# A nanobody against a plasmid stabilization protein, mutation by mutation

A phenylalanine sits on a strand near the start of our target, its aromatic ring part of a surface that mixes hydrophobic and charged side chains. What would you set against such a surface? The target is a plasmid stabilization protein from the Microgenomates group, and the binder is a nanobody.

Target sequence: MTYQIFYVESVLEDIQRLDNVTKKRLKKKIEIYIKNPLRYASKLISPSLGTYRWRIGNYRVVFDLKDKQVIILKIKHRREIYR

Starting nanobody: QVQLQESGGGLVQAGGSLRLSCAASGRDFSIMDLGWYRQAPGKERELVATISPEGEKIYADSVRGRFTIARDNAKNTVYLQMNSLNPEDTAVYYCNAELRNRGTGGSTNYWGQGTQVTVSS

Backbone model:
Amino acid sequence: MTYQIFYVESVLEDIQRLDNVTKKRLKKKIEIYIKNPLRYASKLISPSLGTYRWRIGNYRVVFDLKDKQVIILKIKHRREIYR
Amino acid sequence: QVQLQESGGGLVQAGGSLRLSCAASGRDFSIMDLGWYRQAPGKERELVATISPEGEKIYADSVRGRFTIARDNAKNTVYLQMNSLNPEDTAVYYCNAELRNRGTGGSTNYWGQGTQVTVSS
């Protein structure tokens, strides 16, 4: 099953502020994870943050699933995102 | 029991602008994800833009920078400002309201009947 990926606009802005090495690592891992999003995900308890989370190095990627769509809600350094 | 009514479609020259509106009745719009989708003849319906209850926006790549989505919760209305239109934007535009149940991944979707946008050269 092929998932489409969408980014909320604030996340696109956050990505632009990351260094190039971090951007490459995030992109590479997201391309792998989107092939089976739930295999790599933890389910979040707090619905205000989103439904699922991936860990990629020191970053956390919060997302929702909607049918065949992965919607990236936040990408934050682990020290900036609690819970 | 949500009814969505689109307005603002029509014929416009390339380079021109239109503003679509979608008014809802029957429920509080403020807790819903709102959006616009479009379908050209012979193509699948595609996402154009969405806006969450918190104001987070998603745009399709083909419209980013040209289209702006906005919501007015007091009027139960969502808008799509479309600038710099080109013929490839020609489609029926549908309003969508989605009430998501984040804990279960389920949702209820409401759709308008659509409004035609035609962009001529």

Every structure and binding effect here is computed, and none is measured. Numbering runs sequentially along each chain and follows no antibody scheme. The starting design, which has no reliably predicted position on the target, serves as the first lead.

## Trial 1: G106L and N109Q

Up, down or flat: where do G106L and N109Q take predicted binding? Up, and this variant becomes the current lead.

Both mutations lie in CDR3, the third binding loop, and the nanobody now settles into a definite position. Its Gln109, a longer amide than asparagine, just reaches the target's Lys66, while its Leu106 finds no lasting partner. Replacing glycine may stiffen the loop, but such sparse contacts explain little.

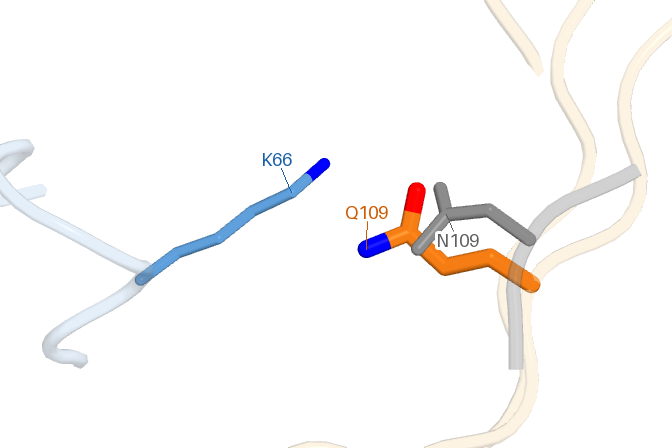
N109Q beside the target's Lys66, with the old side chain in gray, the new one in orange and the target in blue. The close-ups each come from a single predicted structure, whose polar contacts are dashed; some don't hold up in repeat predictions, and the text doesn't count them.

## Trial 2: Y59F, N101F and G103D

Suppose you might order the Y59F, N101F and G103D variant: is it expected to bind better or worse than the current lead? Far worse, so the lead stays.

In the lead, Tyr59 of CDR2 rests against the target's Glu9. In CDR3, Gly103 grazes the target's Pro47 and Asn101 has no regular partner. The variant removes a hydroxyl, adds a ring and a negative charge, and can no longer be placed reliably. Any of these changes could be responsible.

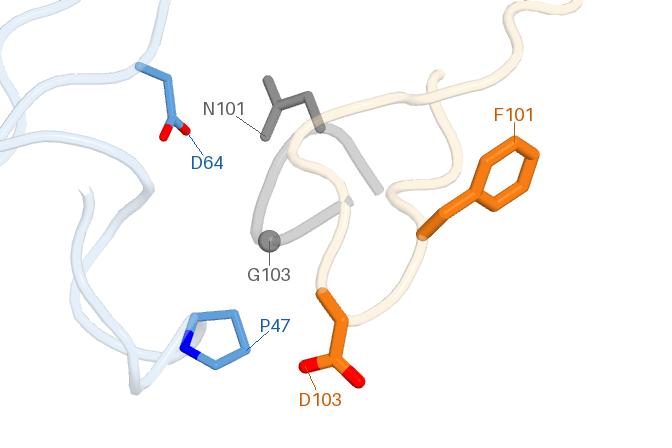
N101F and G103D, laid onto the earlier design's pose, with the target's Pro47 and Asp64.

## Trial 3: Q109W

Does Q109W weaken or strengthen modelled binding? It weakens it greatly, and glutamine stays.

The binder's Gln109 only brushes the target's Lys66, yet with tryptophan there, no convincing complex forms. Since the mutation comes alone, the loss belongs to it. Perhaps a bulky, rigid indole suits the space beside this lysine less well than a flexible amide.

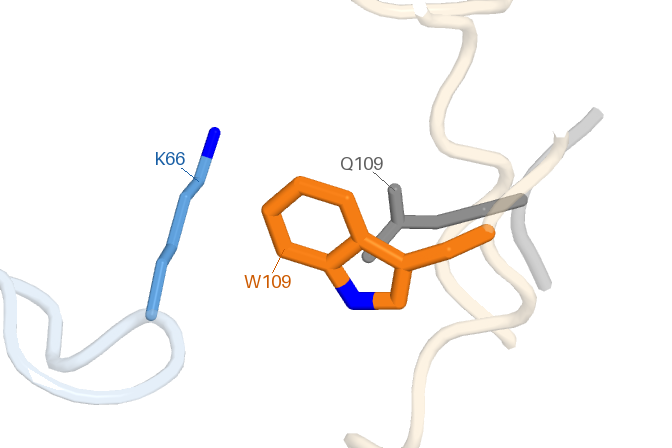
Q109W beside the target's Lys66.

## Trial 4: R102Y and G103A

How do R102Y and G103A alter predicted recognition of the target? It worsens sharply, and neither is kept.

The lead's Arg102, in CDR3, lies against the target's Pro47 and Gly50 and forms a salt bridge with its Asp64. Tyrosine cannot supply that positive charge, and alanine restricts the backbone next door. The variant has no settled position, plausibly because the charge pair is gone.

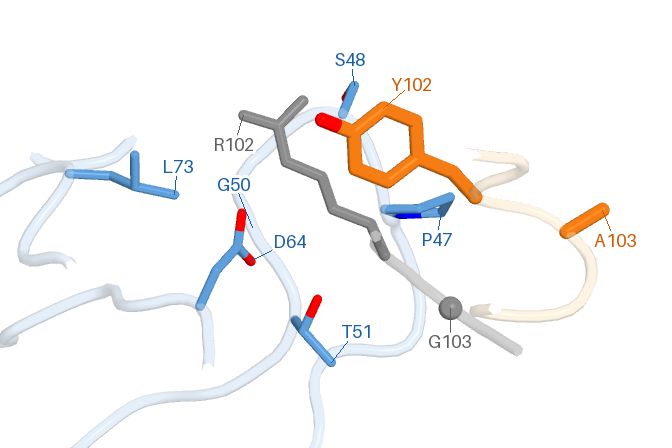
R102Y and G103A, overlaid on the earlier pose, near the target's Pro47, Gly50 and Asp64.

## Trial 5: G103N

So if we introduce G103N, does computed binding go down? No, it goes up, and Asn103 joins the current lead.

Glycine here only skims the target's Pro47, whereas asparagine also reaches the target's Lys43. Both touches are light and hardly account for the gain. We do learn that this CDR3 position does not require glycine.

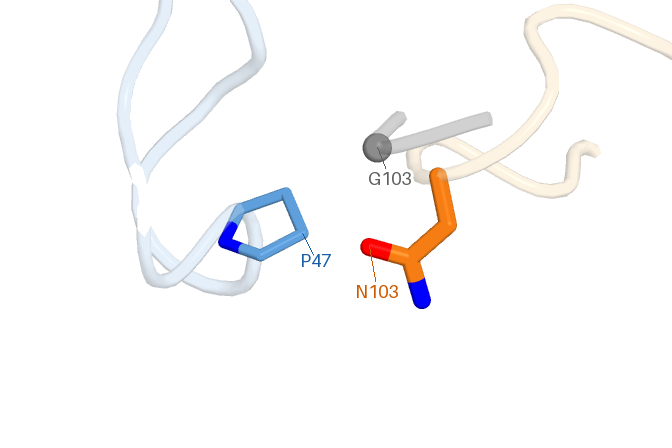
G103N next to the target's Pro47.

## Trial 6: Y59L and R102S

Is predicted binding up, down or flat with Y59L and R102S? Down, a long way, so the lead stands.

Leucine replaces the binder's ring beside the target's Glu9. Serine, short and neutral, cannot reproduce the arginine's reach across the target's Pro47 and Gly50 or its salt bridge to Asp64. No dependable arrangement remains, and we cannot tell which loss matters more.

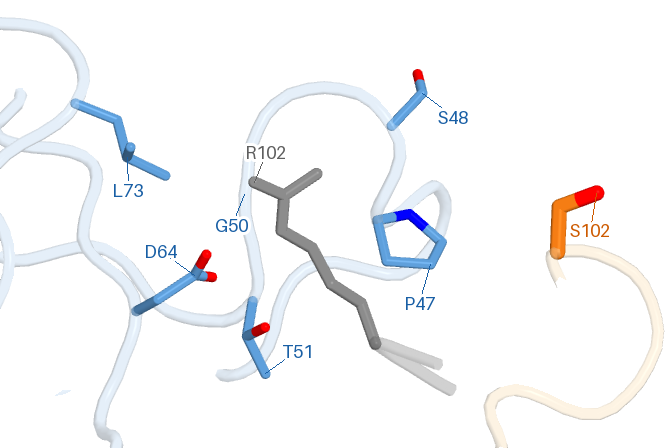
R102S, superimposed on the earlier pose, with the target's Pro47, Gly50 and Asp64.

## Trial 7: E56D and R100S

Before ordering a variant with E56D and R100S, should you expect better or worse binding? Much worse, and both are set aside.

In the lead, Glu56 of CDR2 hydrogen-bonds to the target's Ser10, and Arg100 of CDR3 pairs its charge with the target's Asp64. Aspartate keeps the acid but shortens its reach, while serine removes the positive charge. Either could explain why the nanobody loses its defined position.

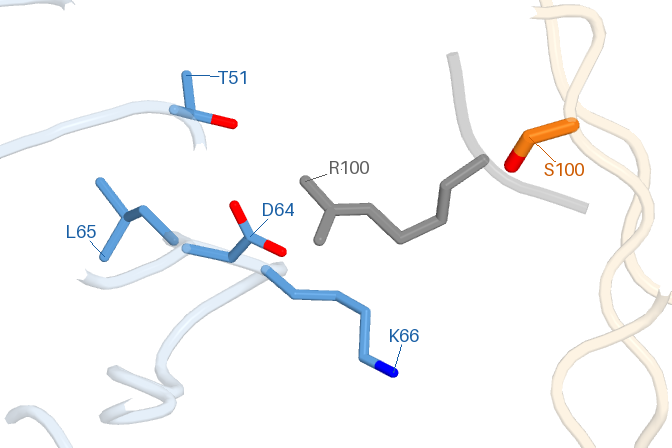
R100S, set onto the earlier pose, near the target's Thr51, Asp64 and Lys66.

## Trial 8: Y59S and R102S

Do Y59S and R102S strengthen or weaken predicted binding? They weaken it severely, leaving the lead unchanged.

Small polar side chains replace the tyrosine against the target's Glu9 and the arginine bridging to its Asp64, and the complex becomes uncertain. Serine and leucine at binder position 59 thus fare alike, but their shared companion, R102S, could mask any difference.

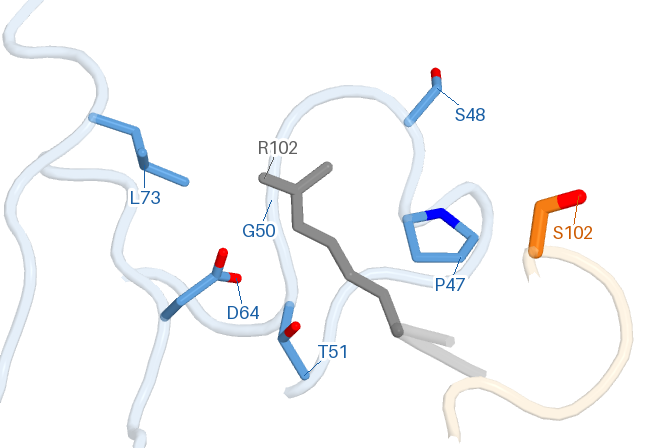
R102S, placed on the earlier pose, among the target's Pro47, Ser48, Gly50 and Asp64.

## Trial 9: E56D and Y59W

What do E56D and Y59W do to modelled recognition? It worsens, and the lead stays.

Both CDR2 mutations look conservative, acid for acid and aromatic for aromatic. Yet where the lead engages the target's Ser10 and Glu9, the variant finds no trustworthy placement. Length and shape may matter here as well as chemical class.

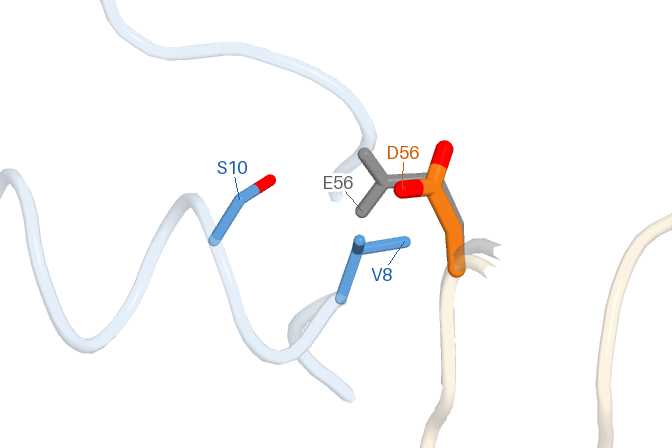
E56D with the target's Val8 and Ser10.

## Trial 10: Y59T and N103Y

If we bring in Y59T and N103Y, does predicted binding fall? Yes, steeply, and neither goes forward.

Threonine offers less surface than the tyrosine that leans on the target's Glu9. Meanwhile a large ring replaces the asparagine that lightly meets the target's Lys43 and Pro47. With no reliable complex to inspect, the cause stays open.

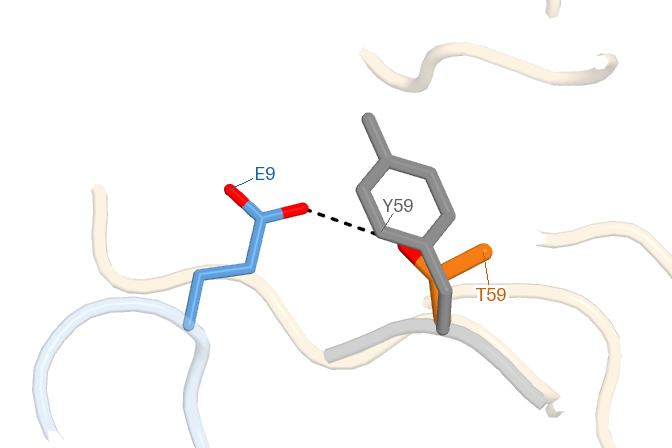
Y59T beside the target's Glu9.

## Trial 11: I31K and I58G

Up, down or flat: how does computed binding respond to I31K and I58G? Up, and both enter the current lead.

Position 31, in CDR1, has no persistent target contact before or after. In CDR2, Ile58 presses on the target's Phe6 and Val8, whereas glycine only skims the stretch from Phe6 to Glu9, and the nanobody shifts. Its framework Glu44 gains a salt bridge with the target's Lys68, and its framework Leu47 settles against the target's Gln69 and Ile71.

In exchange, the binder's Arg64 stops resting on the target's Glu9, and its Arg102 loses both its close fit to Pro47 and its bridge to Asp64. Removing the isoleucine side chain may allow this new seating, though I58G is not tested alone.

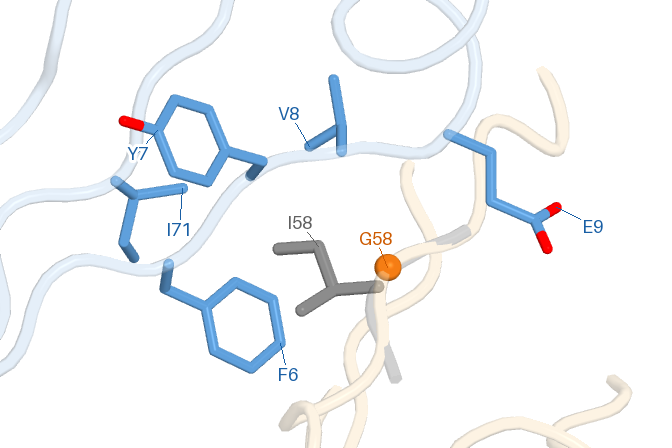
I58G with the target's Phe6, Tyr7, Val8, Glu9 and Ile71.

## Trial 12: Y59I and R102K

You are considering Y59I and R102K for an order: is predicted binding better or worse? Worse, so the lead holds.

The binder's Ile59 gives up the tyrosine's contact with the target's Glu9 for a faint touch on Phe6. Its Lys102 still grazes the target's Pro47, but no longer Ser48. Because the arginine is only lightly engaged by now, losing the tyrosine seems the likelier cause.

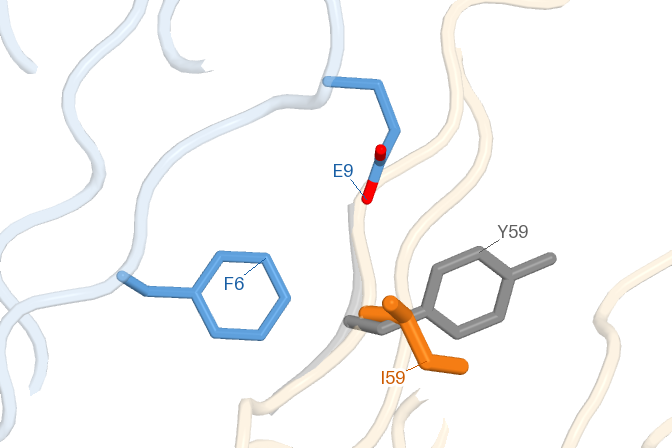
Y59I near the target's Phe6 and Glu9.

## Trial 13: N96D and E98Y

Do N96D and E98Y weaken or strengthen modelled binding? They strengthen it, and the pair is carried forward.

Before these CDR3 mutations, Glu98 forms a salt bridge with the target's Lys66, which Asn96 hardly reaches. Afterwards Asp96 takes over the bridge, and Tyr98 lies against the target's Lys66 and Asp64. A lysine has a charged tip on a hydrocarbon stem, so an acid and a ring may suit it better than an acid alone.

Elsewhere, the binder's framework Tyr37 gains packing and a hydrogen bond with the target's Gln69, and the binder's Arg100 meets the target's Gly50. The bridge from the binder's Glu44 to the target's Lys68 is lost.

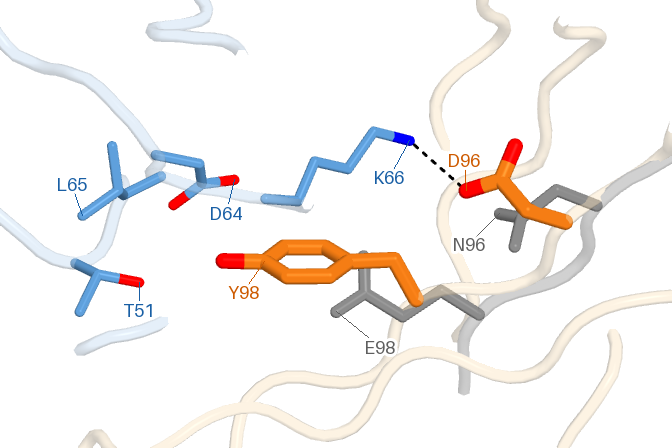
E98Y and N96D with the target's Thr51, Asp64, Leu65 and Lys66.

## Trial 14: N101R and T108E

How do N101R and T108E change predicted recognition? It is about the same, and the lead is retained.

The binder's Asn101 has only a glancing contact with the target's Pro47, and arginine there finds no stable partner. Position 108 has none as either threonine or glutamate. These new CDR3 charges apparently add little without something to pair with.

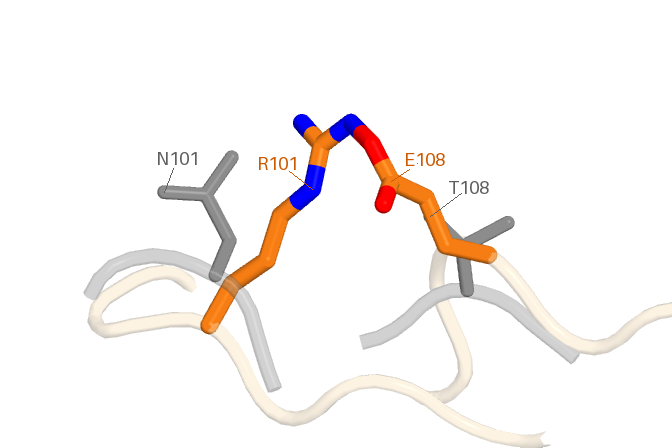
N101R and T108E, with no target residue close enough to be drawn.

## Trial 15: Y98F, R102P and T104G

So with Y98F, R102P and T104G, does computed binding drop? No, it rises, and all three join the current lead.

In CDR3, Phe98 stays against the target's Lys66 but leaves Asp64. Pro102 lightly meets the target's Ile45 as well as Pro47, which the arginine only grazes. Gly104 trades the threonine's backbone hydrogen bond to the target's Lys43 for slight contact with its Leu44 and Ile45.

Proline and glycine may reshape the loop, though no mutation can be credited alone. The binder's Leu106 now rests on the target's Asp64, its Tyr37 hydrogen-bonds to Lys66, and its Glu44 regains the bridge to Lys68. The binder's Arg100 and Trp111 lose their packing against the target's Gly50 and Asp67, respectively.

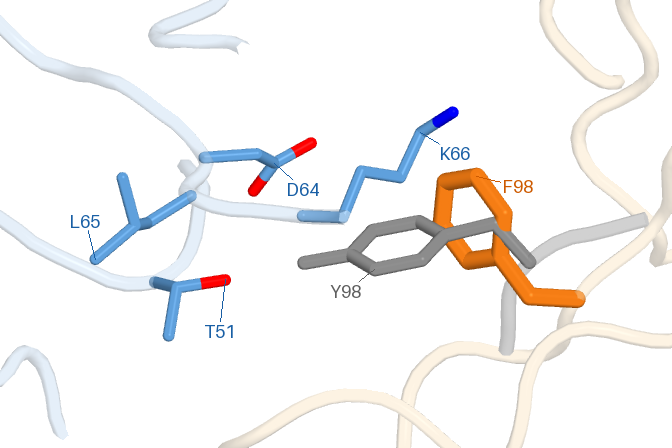
Y98F near the target's Asp64 and Lys66.

## Trial 16: P102N and Q109W

Do P102N and Q109W send predicted binding up, send it down or leave it flat? Down, and neither is adopted.

The binder's Asn102 fits more closely than proline, lying against the target's Leu44, Ile45 and Pro47 and hydrogen-bonding to the backbone of Ser46 and Gly50. Its Trp109 keeps glutamine's contact with the target's Lys66 and adds Asp67. The binder's Arg100 and Gly105 gain contacts too.

However, the binder's Tyr37 loses its hydrogen bond to the target's Lys66, and its Leu106 comes away from Asp64. The contacts do not clearly explain the result, although tryptophan at 109 also does harm alone in trial 3.

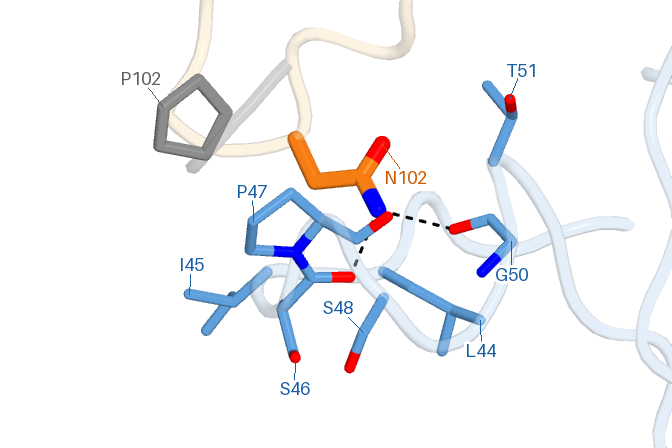
P102N, with the old binder laid onto the new pose, near the target's Leu44, Ile45, Ser46, Pro47 and Gly50.

## The resulting design

The best design comes from trial 15. It carries I31K, I58G, N96D, E98F, R102P, G103N, T104G, G106L and N109Q, and is predicted to bind far better than the start, through a confidently modelled interface.

Final nanobody: QVQLQESGGGLVQAGGSLRLSCAASGRDFSKMDLGWYRQAPGKERELVATISPEGEKGYADSVRGRFTIARDNAKNTVYLQMNSLNPEDTAVYYCDAFLRNPNGGLSTQYWGQGTQVTVSS

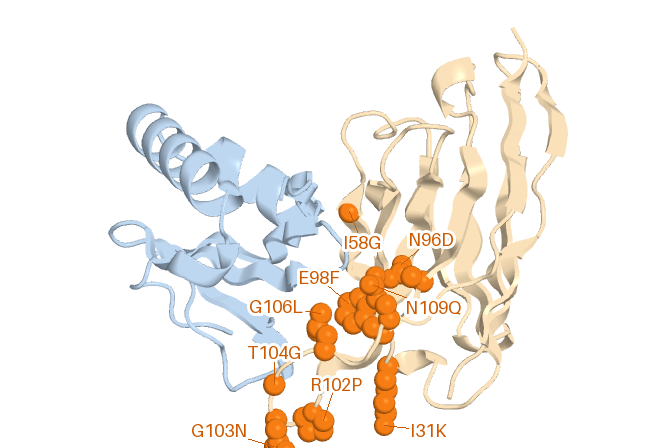
The whole final complex, with the target in pale blue, the binder in pale orange and side chains that differ from the start as orange spheres.

## What does this target want from a binder?

The predictions favor surrounding the target's Lys66 with mixed chemistry: an acid at binder position 96, an aromatic ring at 98, a hydrogen bond from Tyr37, and packing from Leu106 and Gln109. Around it they favor opposite charges, with the binder's Arg100, Arg45 and Glu44 facing the target's Asp64, Asp67 and Lys68, respectively.

The target's Phe6 is covered by the binder's Leu47 and Thr50, in a seating that arrives alongside glycine at 58. The target's Glu9 meets the binder's Tyr59 ring, Arg64 charge and Lys57 backbone, while its Ser10 hydrogen-bonds to the binder's Glu56.

The predictions discourage tryptophan at 109. They also lean against replacing Tyr59, shortening Glu56 or removing the charge of Arg100, though those mutations are only tried in combination. At 102 the preference seems to depend on the seating: replacements fare badly while the arginine bridges to the target's Asp64, but proline is accepted once that bridge is gone.